The target is a tail assembly chaperone, with the sequence: MLKIIIPGIENWDNKNQEFVYSDEVELELEHSLVSLSKWEEEFEKPFLSETPKTSEETLAYFRHMTLTPDIAPEVYDRLTNANVEAVNEYIGAKRTATWFNEVGNRRTPTRKETVTAEIIYNWMLDLKIPFDRENWHLNKLITLIKVRNEKNAPNQKGNKMTPREIAQRNRELNEKRLAKFGTTG

The starting design is a 71-residue minibinder: SKYLRERRRILQEEFDRVFARWQYAAHYGRFNGDPDLAAEARRLRAEAKAIHRQIRATENMIAVAEGLPPN

Backbone model:
């Protein structure tokens, strides 16, 4: 969870012909599967796409990240550069003590499919990860998915792969794509 | 009075110009954490308030001249 403070602002009230002050606002934010899912529902496209987001799409994600209840929409017009930088840095943060070395895989042709919220939920179902992990920082959740896949990876000394082992390998390849996009924002 | 109403109009135009400059300086002083714009915003706020007081004083003089209650 990230806490940011949006500074207080002074405005001119035309009705009363005076300067009025609005207090600072503290926001509690999370970059999670929930925020990702809500954004993708609103815009009907992958959040993790390489396509640059518009200002409206970016601001909408800050709203979907917000855990603090009853925040007036105009509060988001008060975001500072420091606020935006803090959120962007938080989105890109690893949020885990577990690091993966890139294991040398032969390059195979992969579909250029961007991971979406439903794909991640399906991975959680396959790996029996409780759905309340949807509230974790997304990078922490993806690390758990990788750890579960590695622990369940076929450590077979045999000559043949089972259908289960093939499905697990396919999930591992998709996780490499997600790790790449998760570190870029 | 005709002269007082013209003075009020001129003061309002001056207020609007100072206020527009205040809006810019206040916004970017806050958004970028720029101390020079923040200082400029404080100066422009004080100037806008001074002009506003003159507008209110002129409105009261108009009200007296025309037999109306003051603001």
């Amino acid at each position: 969870m990230l806490k940011i403070i949006i500074p207080g602002i002074e405005n001119w009230d035309n009705k009363n012909q005076e300067f009025v002050y609005s207090d600072e606002v503290e926001l509690e934010l999370e970059h999670s599967l929930v925020s990702l899912s809500k954004w993708e529902e609103e815009f009907e496209k992958p959040f993790l796409s390489e396509t640059p987001k518009t200002s409206e799409e970016t601001l909408a994600y800050f709203r979907h990240m917000t855990l603090t209840p009853d925040i007036a929409p105009e509060v988001y017009d008060r975001l500072t550069n420091a606020n935006v930088e803090a959120v962007n840095e938080y989105i890109g943060a690893k949020r885990t003590a577990t690091w993966f070395n890139e294991v040398g895989n032969r390059r195979t042709p992969t579909r250029k499919e961007t991971v979406t919220a439903e794909i991640i939920y399906n991975w959680m179902l396959d790996l029996k990860i409780p759905f309340d992990r949807e509230n974790w920082h997304l990078n922490k959740l993806i690390t758990l998915i990788k750890v579960r896949n590695e622990k369940n990876a076929p450590n077979q000394k045999g000559n043949k792969m089972t259908p289960r082992e093939i499905a697990q390998r396919n999930r591992e390849l998709n996780e490499k794509r997600l790790a790449k996009f998760g570190t870029t924002g | 009075s005709k002269y007082l109403r013209e003075r009020r109009r001129i003061l309002q135009e001056e207020f609007d110009r100072v206020f527009a400059r205040w809006q810019y300086a206040a916004h970017y002083g806050r958004f970028n954490g720029d101390p020079d714009l923040a200082a400029e915003a404080r100066r422009l706020r004080a100037e806008a308030k001074a002009i506003h007081r003159q507008i209110r004083a002129t409105e009261n003089m108009i009200a007296v001249a025309e037999g109306l209650p003051p603001n």

Every structure and every verdict on binding here comes from computation, not from experiment.

The first candidate makes the swap Phe31Val in the starting design, which serves as the template until a variant outperforms it. Binder Phe31, in helix 1, rests against target Leu79, Thr80 and Asn81 and shares a backbone-to-backbone hydrogen bond with Asn81. Predicted affinity is lower. No reliable bound arrangement emerges, possibly because the short, β-branched valine covers this patch poorly.

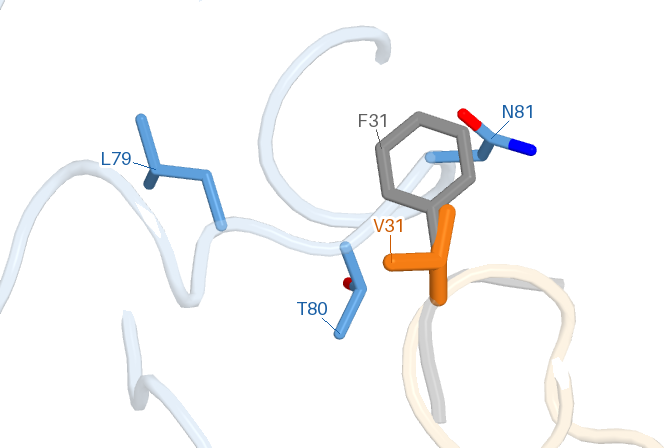
Phe31Val beside target Leu79, Thr80 and Asn81, with the old side chain in gray, the new one in orange and target residues in blue. Throughout, dashed lines are the polar contacts of just the one model drawn; only those that persist from model to model count as bonds in the text.

Asn32Ser changes the neighboring binder residue, which hydrogen-bonds to target Asn81. Computed binding goes down sharply. The binder's placement becomes uncertain; serine can also form hydrogen bonds, but it may be too short to reach the same partner.

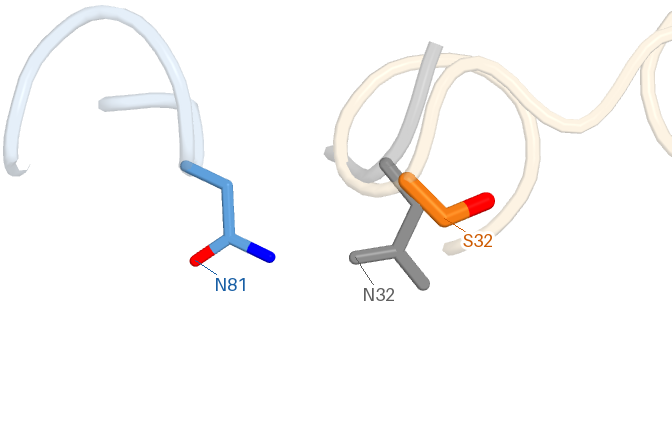
Asn32Ser, laid onto the template's pose, with target Asn81.

Trp22Tyr exchanges one aromatic residue for another in helix 1, where the tryptophan lies against target Glu10 and Phe19. The modelled interaction gets much weaker, and the complex is no longer well defined. The smaller tyrosine ring probably cannot span these strand residues as the broad indole does.

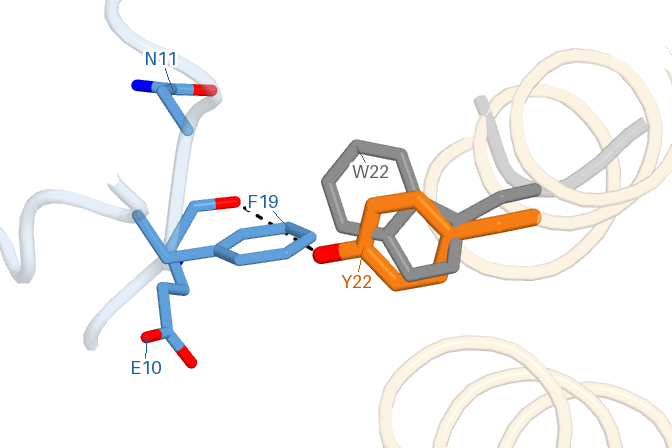
Trp22Tyr with target Glu10, Asn11 and Phe19.

Arg30Phe/Phe31Tyr alters adjacent binder positions: Arg30 touches target Ile9, and Phe31 covers target Leu79, Thr80 and Asn81. The candidate underperforms the template in silico. It has no dependable pose from which to read contacts. Removing the arginine's polar tip or adding a hydroxyl to the ring at 31 could each be responsible.

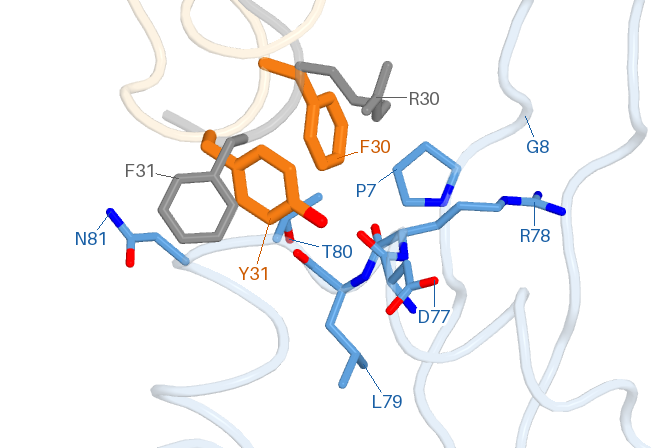
Arg30Phe/Phe31Tyr, superimposed on the template's pose, with target Pro7, Gly8 and Asp77 through Asn81.

Arg30Glu, made alone, puts an acidic side chain in place of the arginine that contacts target Ile9. Predicted affinity is far lower, and the binder is not placed with any confidence. Glutamate reverses the charge, but it also shortens the side chain and removes its hydrogen-bond donors, so charge need not be the cause.

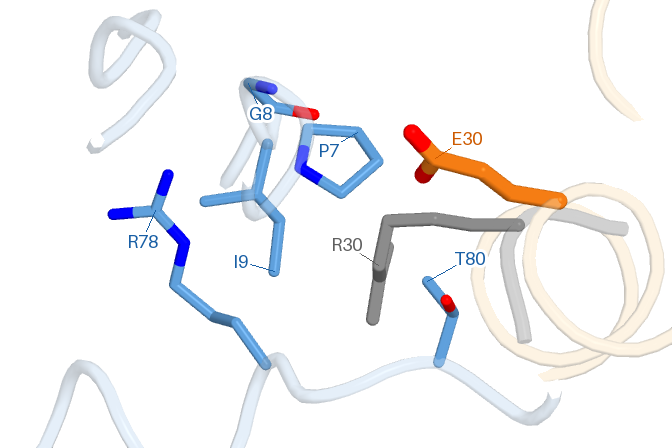
Arg30Glu, laid onto the template's pose, with target Pro7, Gly8, Ile9, Arg78 and Thr80.

Phe31Ala/His52Asn involves both helices. Binder Phe31 meets target residues 79 to 81, while His52, in helix 2, touches target Trp12 and Gln17 and hydrogen-bonds to the Gln17 backbone. Computed binding drops steeply, leaving no trustworthy pose. Both swaps shrink a contacting side chain, so lost packing is a plausible cause, though their shares cannot be separated.

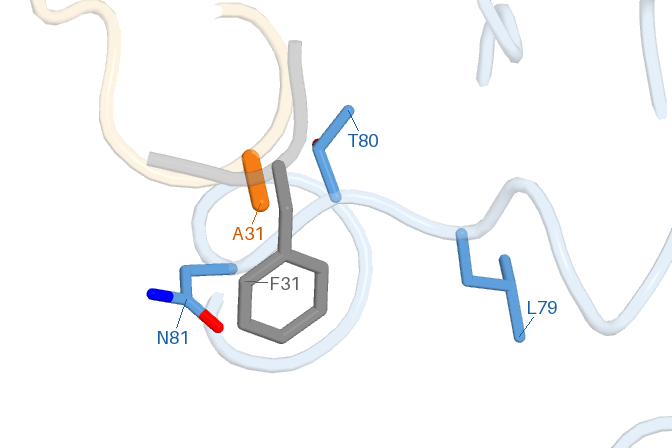
The Phe31Ala swap with target Leu79, Thr80 and Asn81.

Phe31Gln replaces the same ring, over target Leu79, Thr80 and Asn81, with a flexible amide side chain. This candidate underperforms by a wide margin in silico. Its binding mode is unresolved. Glutamine is longer than valine yet fares worse, which suggests that the position needs nonpolar character as well as reach.

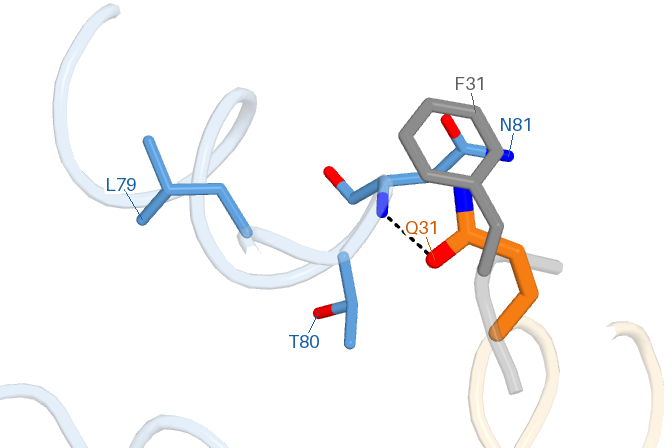
Phe31Gln with target Leu79, Thr80 and Asn81.

Phe31Leu/His52Leu places leucine at two binder sites, replacing the ring on target residues 79 to 81 and the histidine on target Trp12 and Gln17. Predicted affinity is higher, and both swaps enter the template. Leu31 gives up target Leu79 but keeps Thr80, Asn81 and the backbone hydrogen bond, while Leu52 touches only Trp12. Elsewhere, binder Arg30 gains a hydrogen bond to the backbone of target Arg78, and binder Arg56 takes over bonding to the Gln17 backbone. The helix-favoring, nonpolar leucines may let the binder settle into a better fit, but neither can be credited alone.

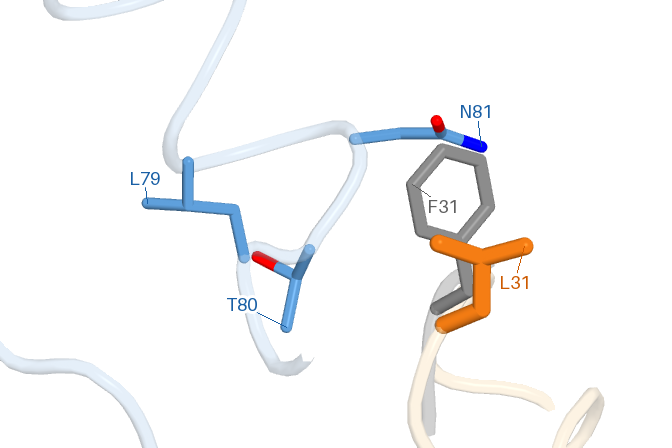
The Phe31Leu swap with target Leu79, Thr80 and Asn81.

Phe15Val changes a helix 1 residue whose ring leans on target Trp12. The modelled interaction gets weaker. Val15 makes no consistent contact with the target, and the hydrogen bond from binder Arg56 to target Gln17 also disappears. Valine seems too short to reach the tryptophan, which may loosen this end of the interface.

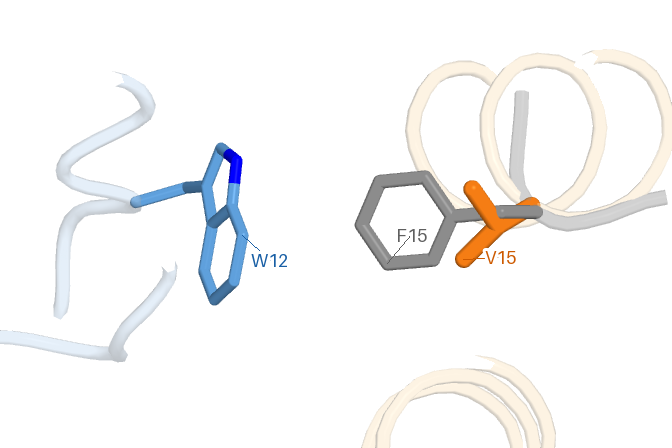
Phe15Val with target Trp12.

Lys49Ile acts on helix 2, where the lysine lies against target Phe19. Computed binding goes up, and the swap is carried forward. Ile49 touches the same residue, so the gain probably reflects the quality of the contact: isoleucine offers the aromatic ring a compact hydrocarbon surface without lysine's charge and flexibility.

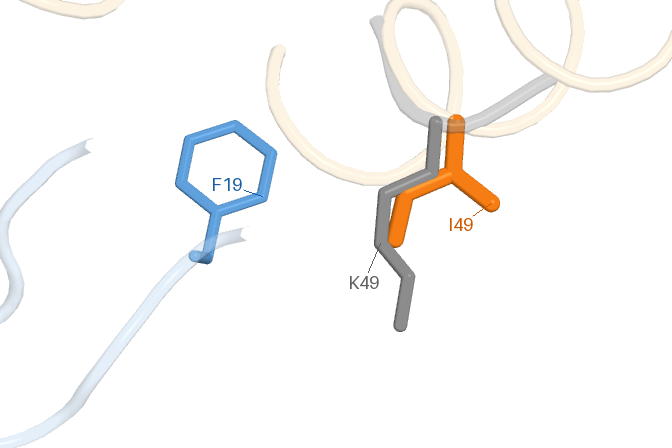
Lys49Ile with target Phe19.

Ala48Trp enlarges the adjacent binder residue, whose methyl group also touches target Phe19. Predicted affinity is much lower, and no convincing complex forms. Binder Trp22, Arg45 and Ile49 already surround that target ring, probably leaving too little room for another indole.

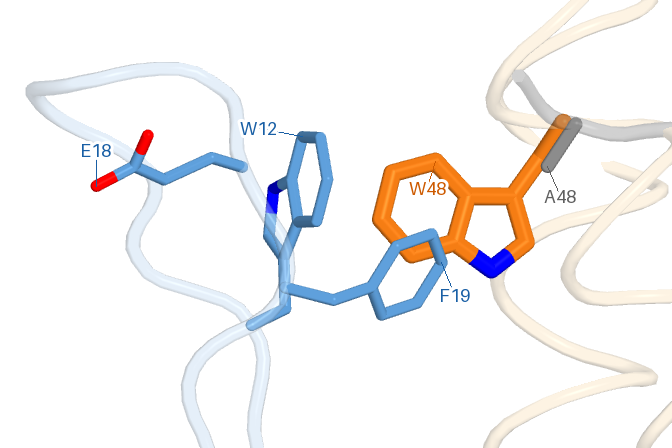
Ala48Trp, overlaid on the template's pose, with target Trp12, Glu18 and Phe19.

Leu31Tyr/Arg45Leu replaces the leucine on target Thr80 and Asn81 together with a helix 2 arginine that touches target Phe19 and forms a salt bridge with target Glu10. The modelled interaction gets far weaker. Leu45 still contacts both partners but cannot pair with the acid. Tyr31 touches only Asn81, without the backbone hydrogen bond. Binder Asn32 also loses its bond to Asn81, and binder Arg30 loses packing against target Arg78, although binder Phe15 picks up target Phe19. Polar contacts fail at both sites, so either swap could drive the decline.

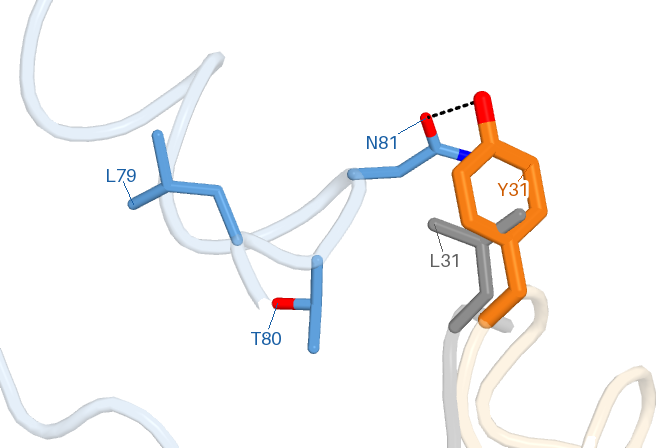
The Leu31Tyr swap with target Leu79, Thr80 and Asn81.

Leu31Met/Thr58Val pairs another change at the site facing target Thr80 and Asn81 with one at a helix 2 position that has no lasting target contact. Computed binding is essentially unchanged, and the template keeps Leu31 and Thr58. Met31 preserves leucine's contacts and adds target Leu79, while binder Arg30 loses its packing on target Arg78. Val58 stays out of the interface, so methionine appears to be an acceptable nonpolar alternative at 31.

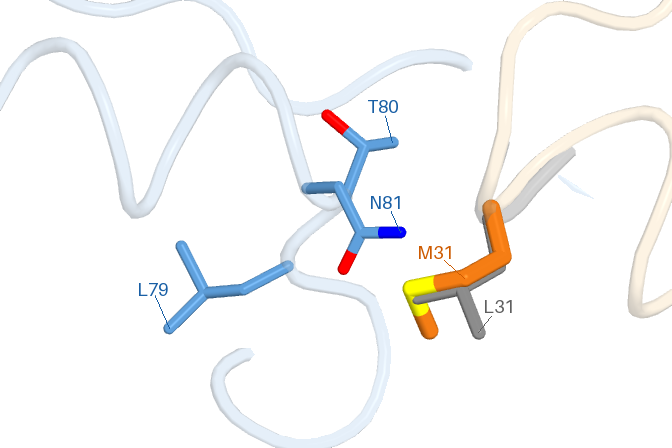
The Leu31Met swap with target Leu79, Thr80 and Asn81.

Arg30Lys retains the positive charge of a binder residue that now touches target Ile9 and Arg78 and hydrogen-bonds to the Arg78 backbone. The candidate underperforms severely in silico, with no reliable pose. Charge alone is evidently insufficient. Together with the glutamate result, this points to a need for arginine's length and its flat, hydrogen-bonding guanidinium group.

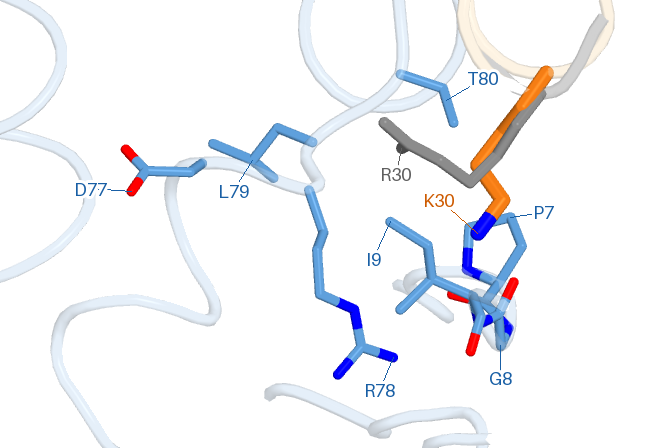
Arg30Lys, laid onto the template's pose, with target Pro7 through Ile9 and Asp77 through Thr80.

Asn32Phe substitutes an aromatic ring for the binder amide that hydrogen-bonds to target Asn81. Computed binding goes down a long way. Phe32 rests against Asn81, but the hydrogen bond is gone. Since serine also does poorly here, the site seems to require a polar group at just the distance asparagine provides.

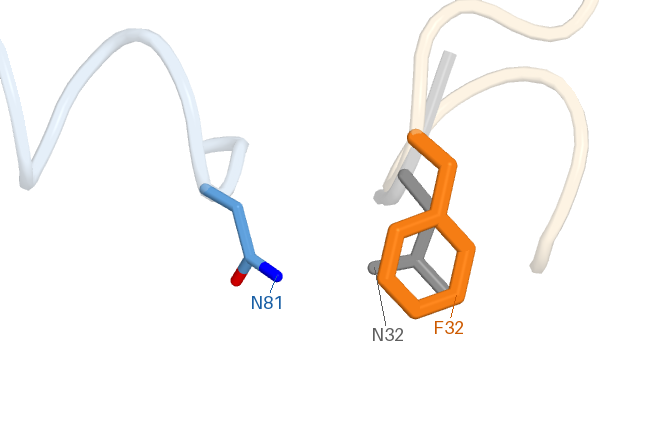
Asn32Phe with target Asn81.

Leu52Trp introduces a larger nonpolar residue where the helix 2 leucine meets target Trp12. Predicted affinity is far lower. The binder has no well-determined position on the target, perhaps because the rigid indole cannot fit into a space that accommodates leucine or histidine.

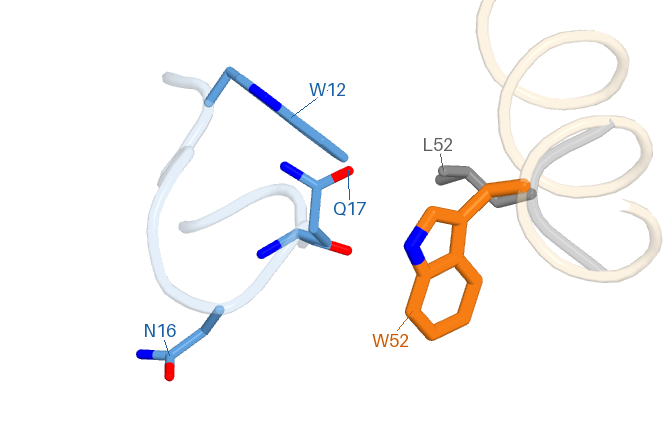
Leu52Trp, superimposed on the template's pose, with target Trp12, Asn16 and Gln17.

Phe19Leu changes the binder's own Phe19, in helix 1, which in the current template contacts target Trp12 and target Phe19. The modelled interaction gets stronger, and Leu19 joins the template. It keeps both partners, while binder Ala48 no longer touches target Phe19. These contacts do not explain the gain, though a smaller aliphatic side chain may fit more comfortably against the two target rings.

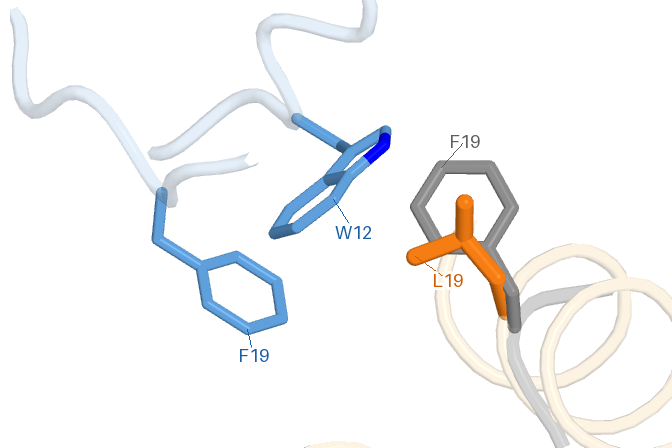
Binder Phe19Leu with target Trp12 and Phe19.

Phe15Tyr/Leu19Phe adds a hydroxyl to the binder ring on target Trp12 and restores phenylalanine where Leu19 meets target Trp12 and Phe19. Computed binding goes down sharply, and neither swap is kept. Tyr15 only grazes Trp12, whereas binder Phe19 retains both contacts. Undoing the previous swap is expected to cost something, and the size of the drop suggests that the tyrosine adds a penalty of its own.

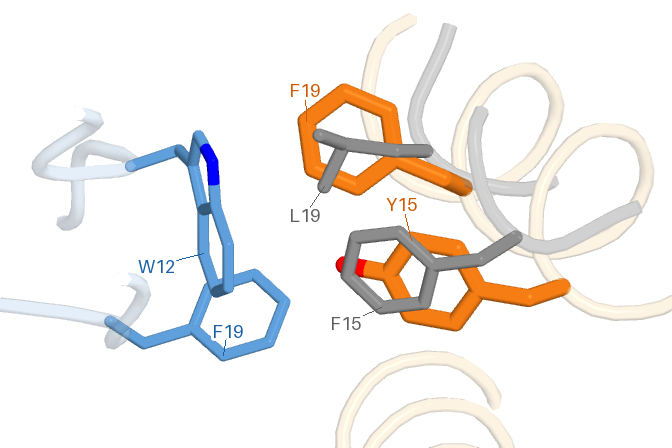
Binder Phe15Tyr/Leu19Phe with target Trp12 and Phe19.

The best design overall carries Phe19Leu/Phe31Leu/Lys49Ile/His52Leu, and its predicted affinity is far higher than that of the starting design, with a confidently modelled interface. Its sequence is: SKYLRERRRILQEEFDRVLARWQYAAHYGRLNGDPDLAAEARRLRAEAIAILRQIRATENMIAVAEGLPPN

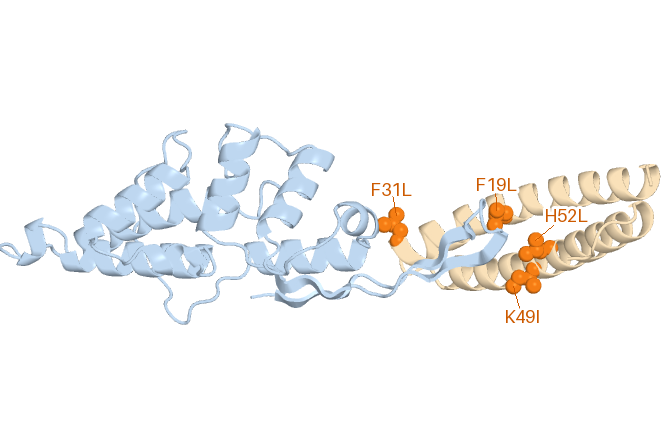
The whole final complex, with the target in pale blue, the binder in pale orange and the side chains that differ from the start as orange spheres.

The predictions favor a binder that fits nonpolar side chains closely around the target's strand residues Trp12 and Phe19. Binder Phe15, Leu19 and Leu52 meet the tryptophan, while Leu19, Trp22, Arg45 and Ile49 meet the phenylalanine. Of the residues compared, phenylalanine is preferred at 15, tryptophan at 22 and medium-sized aliphatic residues at 19 and 49. Leucine suits 52, although its benefit is seen only together with Leu31. At the other patch, target Thr80 and Asn81, binder position 31 does best with leucine or methionine and an intact backbone hydrogen bond.

The favored polar contacts are specific: binder Arg30 bonds to the backbone of target Arg78, and binder Asn32 to target Asn81. The best design also has the salt bridge from binder Arg45 to target Glu10 and the bond from binder Arg56 to the target Gln17 backbone, though neither is tested in isolation. The predictions argue against tryptophan at 48 or 52, small or polar residues at 31, valine at 15, and replacing Arg30 or Asn32. Even seemingly conservative swaps, such as Trp22Tyr and Arg30Lys, greatly weaken computed binding to this target.